Engineer: The target is a bacterial ribosomal subunit interface protein: MKLAFWFDRVSTEGDIKRKIAKKLAGLDKYLKHVSSDLREGWVKLSKGERWGYKVKVDLKIPGKDVVAEGRDENLLTAVDQVMNKLQQGLKKKIGKEKAKRR

The starting binder is an antibody Fv, numbered sequentially along each chain: VH: QVQLVQSGAEVKKPGSSVKVSCKASGYTFRRSAIHWVRQAPGQGLEWMGEIMPFDDEIDYNQRFKGRVTITADESTSTAYMELSSLRSEDTAVYYCARSDMFRGGLLTIWGQGTLVTVSS VL: DIVMTQTPLSLSVTPGQPASISCRSSQSVVDNNGFAFLHWYLQKPGQSPQLLIYEESNRASGVPDRFSGSGSGTDFTLKISRVEAEDVGVYYCMQTLEVPTTFGQGTKLEIK

Predicted complex (target, then binder):
């Protein structure tokens, strides 16, 4: 899955994009039916309300996008929240598609 | 080559409005923010606001509360800034600027500026 | 709002001599990871502003190495080791940590 990053008033660390990409790669198993050129993840990192991080991911895939947000003082924890929500959203989308094939 | 090309100079009367355009080229319009910054004659730079097409977020400088409207048209890759209830103090050069996708808020590419003169 | 205060507001410098411009913020512009959201711009006469230094000390592409930035917390300095005629213009510091983005008042550099 291709990733595009947006850093809204937050700095990038040299390794952070790789770490986020590794976590989001766990979603590829739910996207096996999508051509690799039709799946892109848009990742926005911004400041949390007091301090910490807000992470938003928009999965640009055929049909309706799957979108989730997470917030935490720790950036990778916020990414884990997003990962869990995206996984649930993808499972729900796949289940609906399988039901329609019947 | 990223470019921002602004509309031409305007002369306005107090109490009217002005709408300045900023046409972007050389990048995917949705993946960067457009900011508006003004400079009164002989004065410093003043940030007016920004629009982020990624998630349709707009931030305004509260100094302009209720007078500034920032919009974008993805189909033409054009951002707009409209300033209403113009006063003589609003005489300035108005710049649009693009922030880098990896350093949000950092103004890396600037338009050529649009002079707006408010006089009676 | 974070207020950015530049000193001096005007400099007159003999070519080949160093110049130094200070920028002070009303609160820290450094994030929890130690990154400074403090940048420097040069506006040459009749031109749009151009980026010189980003994130305290990083030179933008094409900026000569006679320009350097340093600082911490609330106090930042732009240095020009040897001023040249093309360095004439107004220098601004800018913070991007907090909305609204704010600029210093500007420092006008002139050649004696």

Where does it sit?

Analyst: Every structure and binding outcome here is computed, with nothing measured. The heavy chain meets the target's strands around Trp6, Trp42 and Lys44, and CDR-H3 pairs backbone to backbone with target Phe7. The light chain covers the target loop from Arg9 to Thr12, and both chains touch that arginine.

Engineer: Call the best design so far the parent. Would heavy-chain Glu50 to Tyr bind better or worse?

Analyst: Worse, by prediction. This CDR-H2 glutamate forms a salt bridge with target Arg9, despite lying near target Asp8. The mutant has no reliable pose, which suggests the bridge is worth more than relief from the neighbouring acid.

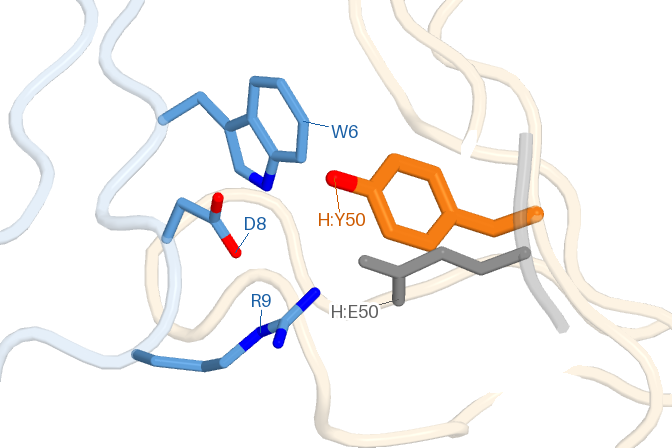
Heavy-chain Glu50 to Tyr, with the old side chain gray, the new one orange, and target Trp6, Asp8 and Arg9 blue. Dashes in these pictures mark polar contacts in a single prediction; some don't hold up in repeat predictions, and the text doesn't count them.

Engineer: Does light-chain Thr96 to Ser make the binder less sticky?

Analyst: Yes, it is predicted to be less sticky. This CDR-L3 threonine hydrogen-bonds to target Arg9 through its backbone. Serine could do the same, so the contacts don't explain why the mutant's placement becomes uncertain.

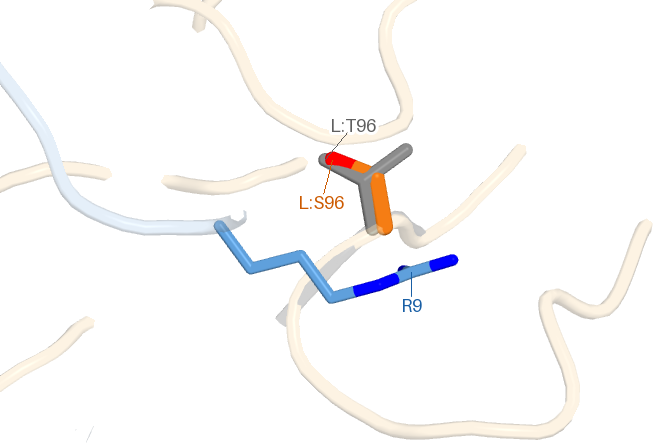
Light-chain Thr96 to Ser beside target Arg9, laid onto the parent's pose.

Engineer: Does heavy-chain Gly104 to Asp, with light-chain Thr96 to Tyr, improve affinity?

Analyst: No, predicted affinity drops. The original residues make backbone hydrogen bonds to target Phe7 and Arg9 respectively, and the mutant finds no convincing fit. Aspartate may repel target Asp8, or tyrosine may crowd the arginine, but the effects can't be separated.

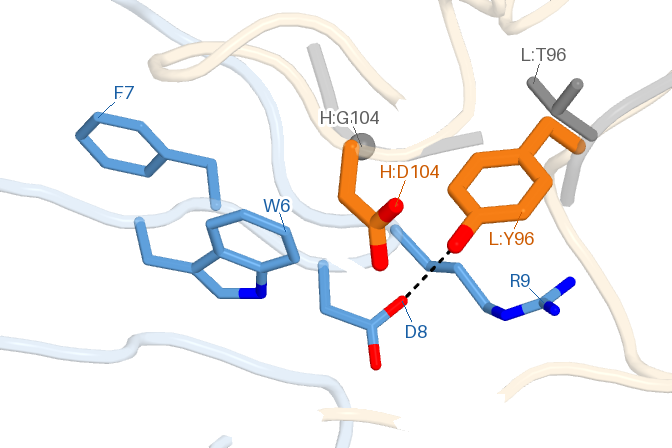
Heavy-chain Gly104 to Asp and light-chain Thr96 to Tyr, with target Trp6 through Arg9.

Engineer: Would heavy-chain Gly104 to Leu bind better or worse?

Analyst: Better, by prediction, and it becomes the parent. Leucine keeps the backbone bond to target Phe7 and adds packing against target Trp6, Phe7 and Asp8, apparently filling space that glycine leaves empty. Nearby in CDR-H3, heavy-chain Phe102 gains its own backbone bond to target Phe7.

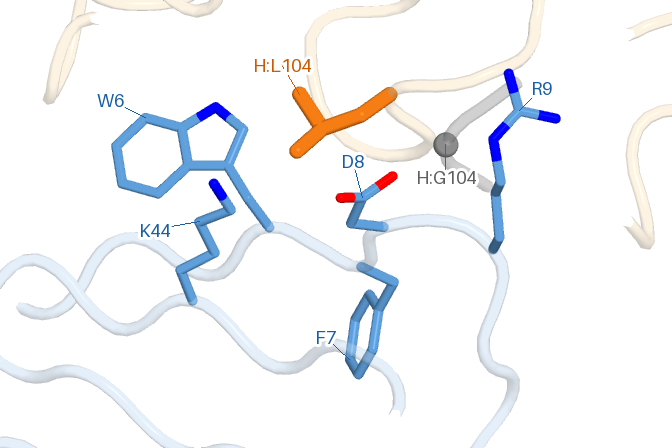
Heavy-chain Gly104 to Leu, with target Trp6 through Arg9 and Lys44.

Engineer: Is the binder less sticky with heavy-chain Glu50 to Ile and heavy-chain Phe102 to Met?

Analyst: Yes, far less in the prediction, with no dependable pose. Isoleucine cannot form the salt bridge to target Arg9, whereas methionine could keep the backbone bond to target Phe7. That makes the lost charge a suspect, though neither edit is isolated.

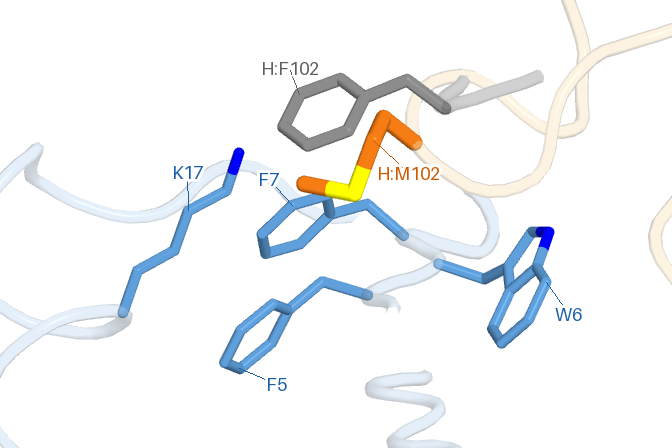
Heavy-chain Phe102 to Met on the parent's pose, with target Phe5, Trp6, Phe7 and Lys17.

Engineer: Does light-chain Thr101 to Leu improve affinity?

Analyst: No, computed affinity falls sharply. This CDR-L3 threonine hydrogen-bonds to target Arg9. Leucine is larger and has no hydroxyl, so it probably suits the arginine's polar surroundings poorly. The mutant cannot be placed with confidence.

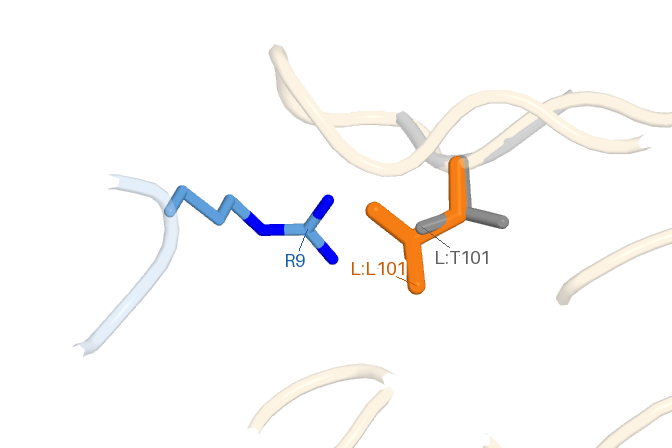
Light-chain Thr101 to Leu on the parent's pose, beside target Arg9.

Engineer: How would heavy-chain Met52 to Glu compare with the parent?

Analyst: It is expected to bind far worse. This CDR-H2 methionine only grazes target Lys44, so lost contact hardly explains the lack of a clear pose. Another acid among heavy-chain Glu50, Glu57 and target Asp8 may concentrate too much negative charge.

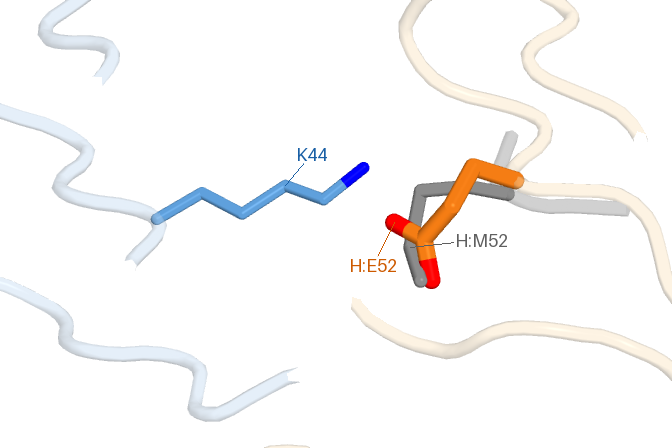
Heavy-chain Met52 to Glu on the parent's pose, beside target Lys44.

Engineer: Does heavy-chain Asp55 to Gly cost any stickiness?

Analyst: Yes, a great deal, as modelled. The aspartate reaches from CDR-H2 to form salt bridges with target Lys44 and Lys56. Glycine offers no charge and may also loosen the loop, and no settled arrangement emerges.

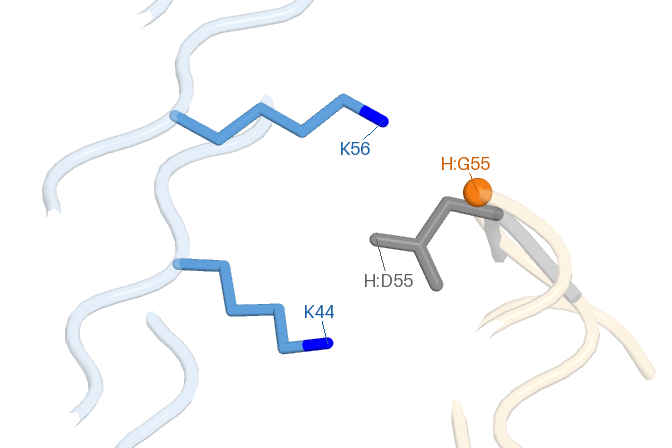
Heavy-chain Asp55 to Gly on the parent's pose, with target Lys44 and Lys56.

Engineer: Do light-chain Asp31 to His and light-chain Asn33 to Lys together raise affinity?

Analyst: No, predicted affinity drops steeply. Both CDR-L1 residues hydrogen-bond to target Ser11, the asparagine to its backbone. The larger replacements may not fit that close polar pairing, but the mutant's pose is uncertain and either edit could be responsible.

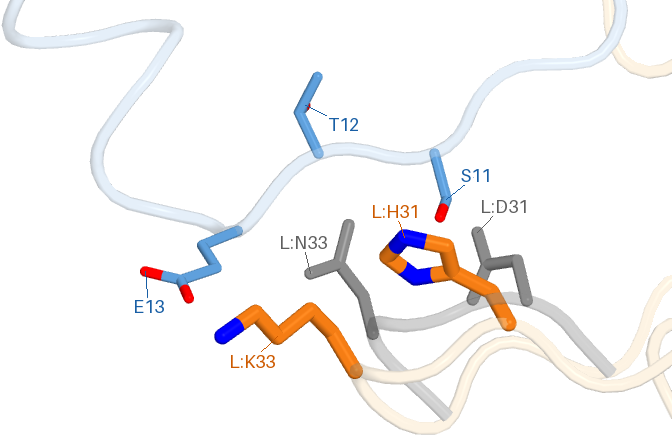
Light-chain Asp31 to His and Asn33 to Lys on the parent's pose, with target Ser11, Thr12 and Glu13.

Engineer: Would heavy-chain Phe102 to Leu bind better or worse?

Analyst: Better, by prediction, so it joins heavy-chain Leu104 in the parent. The backbone bond to target Phe7 stays, and leucine adds packing against target Phe5, Phe7 and Thr12. A branched chain may nestle here more easily than a ring. Elsewhere, heavy-chain Pro53 gains contact with target Trp6, heavy-chain Phe54 with target Lys56, and light-chain Glu98 with target Arg9, while heavy-chain Arg31 loses its packing against target Trp42.

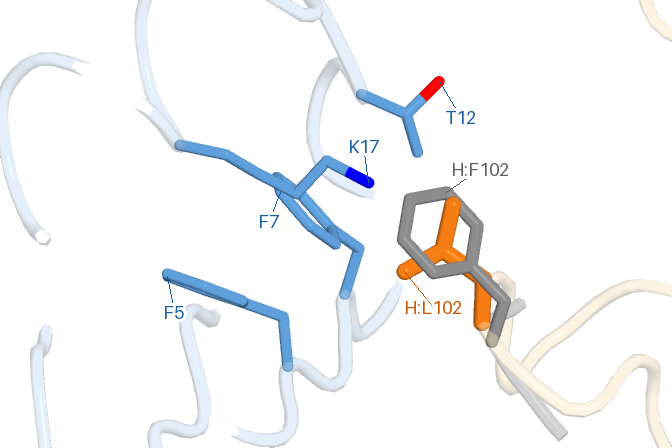
Heavy-chain Phe102 to Leu, with target Phe5, Phe7, Thr12 and Lys17.

Engineer: Is the binder less sticky with light-chain Leu97 to Glu?

Analyst: Yes, it is computed to be much less sticky. This CDR-L3 leucine hydrogen-bonds to target Lys47 through its backbone. An acid near lysine sounds favorable, yet the mutant has no trustworthy pose, and the contacts don't say why.

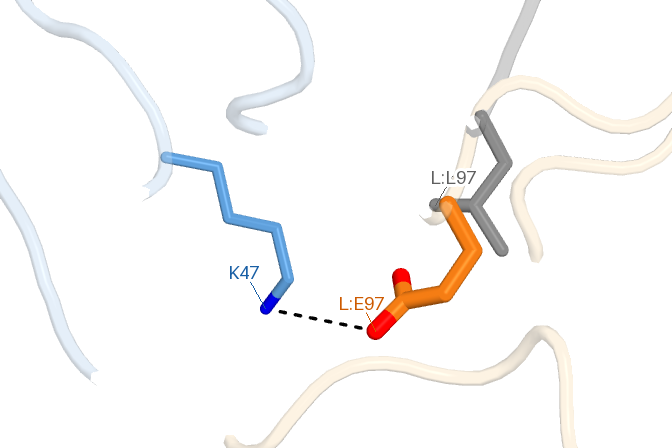
Light-chain Leu97 to Glu beside target Lys47.

Engineer: Does heavy-chain Phe54 to Glu improve affinity?

Analyst: No, modelled affinity is far lower. This CDR-H2 ring lies across a broad target patch including Trp6, Trp42, Lys44 and Lys56. Glutamate keeps only the packing against target Trp42, and it gains a salt bridge to target Lys60 while sitting near target Asp58. The bridge apparently cannot repay the lost packing and the added repulsion.

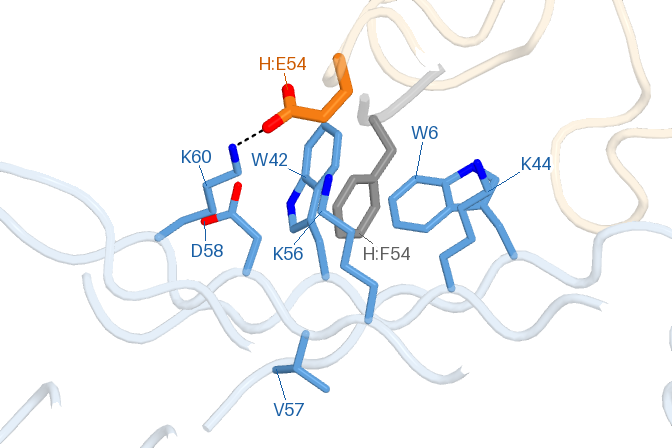
Heavy-chain Phe54 to Glu, with target Trp6, Trp42, Lys44, Lys56, Asp58 and Lys60.

Engineer: Would light-chain Asn32 to Asp with light-chain Glu98 to Gln bind better or worse?

Analyst: Neither. Predicted binding is about the same, and the parent stays. The asparagine only brushes target Trp51, and aspartate makes no lasting contact. Glutamine keeps the backbone bond to target Arg9 but loses the salt bridge to target Lys47, suggesting that bridge matters little, unless the edits offset each other.

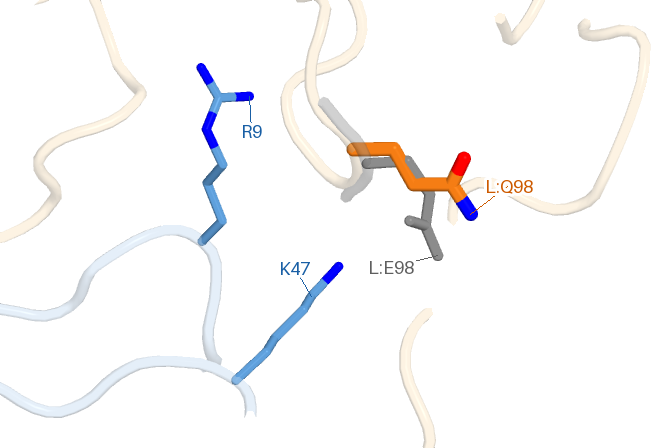
Light-chain Glu98 to Gln, with target Arg9 and Lys47.

Engineer: Does heavy-chain Pro53 to Tyr make it less sticky?

Analyst: Yes, as modelled. This CDR-H2 proline rests against target Trp6, while tyrosine only skims target Trp6 and Trp42. CDR-H3 contacts shift too: the backbone bond to target Phe7 passes from heavy-chain Leu102 to Met101, and the leucine loses target Thr12. Proline may hold a shape that helps seat both loops.

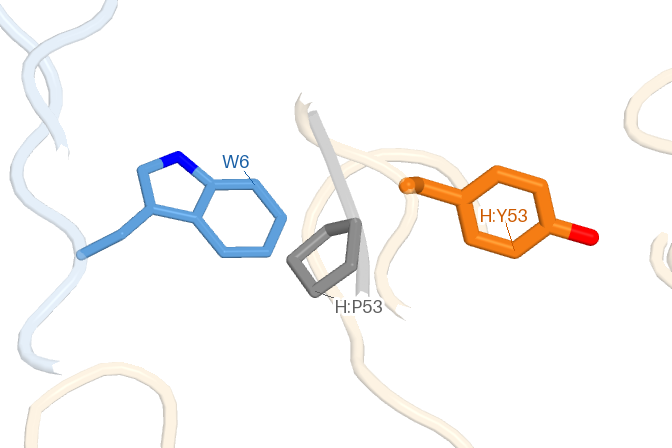
Heavy-chain Pro53 to Tyr beside target Trp6.

Engineer: Does affinity improve with heavy-chain Met52 to Asn and light-chain Thr101 to Tyr?

Analyst: No, it is predicted to fall a long way, leaving no clear pose. In this parent, the methionine lies against target Asp8 and the threonine hydrogen-bonds to target Arg9. Bulk beside the arginine would fit the earlier leucine result there, but the asparagine may contribute too.

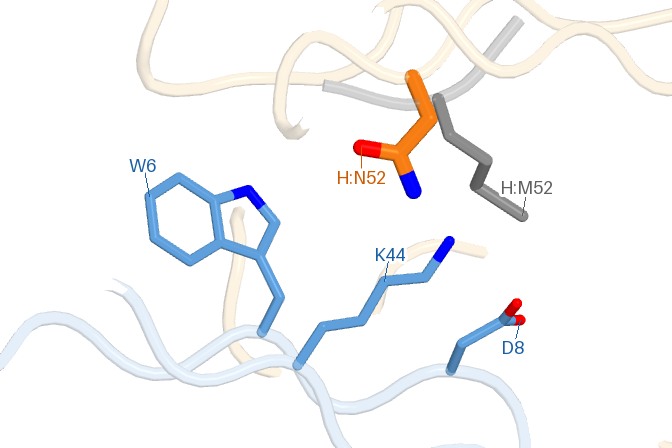
Heavy-chain Met52 to Asn, with target Trp6, Asp8 and Lys44.

Engineer: Would heavy-chain Arg31 to Pro with heavy-chain Gly105 to Glu bind better or worse?

Analyst: Better, by prediction, and both edits enter the parent. In CDR-H1, proline gives up a salt bridge to target Glu40, keeps the backbone bond and packing with target Trp6, and adds target Trp42. Proline rings often sit well against aromatic faces. In CDR-H3, where glycine has no consistent contact, glutamate lies against target Arg9 and hydrogen-bonds to its backbone, despite nearby target Asp8. Heavy-chain Arg30 and Arg103 gain bonds to the backbones of target Phe5 and Val10 respectively, while heavy-chain Pro53 and Leu102 lose some packing. Neither edit can take the credit alone.

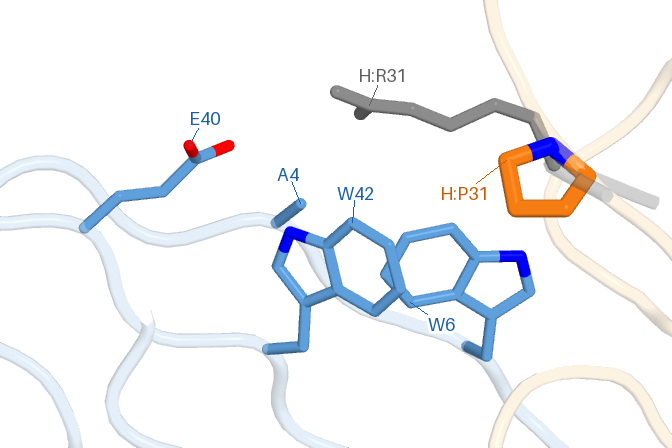
Heavy-chain Arg31 to Pro, with target Ala4, Trp6, Glu40 and Trp42.

Engineer: Is the binder less sticky with heavy-chain Leu104 to Ile?

Analyst: No, it is predicted to be about equally sticky, so leucine stays. Isoleucine keeps the backbone bond to target Phe7 and the contact with target Trp6, trading packing against target Phe7 and Lys44 for Asp8. Either branched hydrophobic side chain seems to serve.

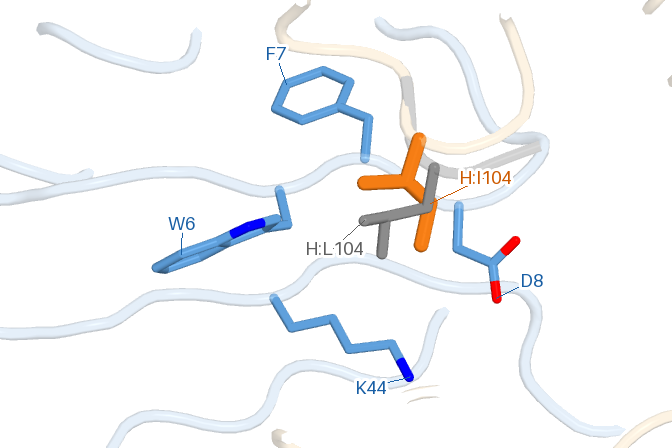
Heavy-chain Leu104 to Ile, with target Trp6, Phe7, Asp8 and Lys44.

Engineer: Which design comes out best overall?

Analyst: The one carrying heavy-chain Arg31 to Pro, Phe102 to Leu, Gly104 to Leu and Gly105 to Glu: VH: QVQLVQSGAEVKKPGSSVKVSCKASGYTFRPSAIHWVRQAPGQGLEWMGEIMPFDDEIDYNQRFKGRVTITADESTSTAYMELSSLRSEDTAVYYCARSDMLRLELLTIWGQGTLVTVSS VL: DIVMTQTPLSLSVTPGQPASISCRSSQSVVDNNGFAFLHWYLQKPGQSPQLLIYEESNRASGVPDRFSGSGSGTDFTLKISRVEAEDVGVYYCMQTLEVPTTFGQGTKLEIK

It is predicted to bind far better than the starting design, with moderate confidence in the modelled interface.

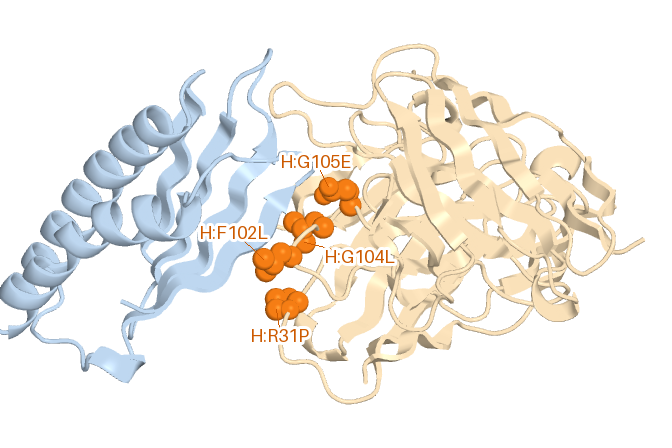
The whole final complex, with the target pale blue, the binder pale orange, and side chains that differ from the start as orange spheres.

Engineer: What does this target want from a binder?

Analyst: The predictions favor a CDR-H3 that pairs with the backbone of target Phe7, with leucine at heavy-chain 102 and leucine or isoleucine at 104. Around target Trp6 and Trp42, they favor the aromatic ring of heavy-chain Phe54 with Pro53 beside it. Heavy-chain Pro31 and Glu105 are supported only as a pair.

Around that packing, they favor matched polar partners: an acid at heavy-chain 55 for target Lys44 and Lys56, and an acid at heavy-chain 50 plus threonines at light-chain 96 and 101 for target Arg9. Light-chain Asp31 and Asn33, judged together, supply short hydrogen-bonding side chains for target Ser11.

They disfavor removing those acids, putting bulky residues in place of those threonines, and introducing glutamate at heavy-chain 52, heavy-chain 54 or light-chain 97. A nearby target lysine is not enough reason to trade a hydrophobic side chain for a charge.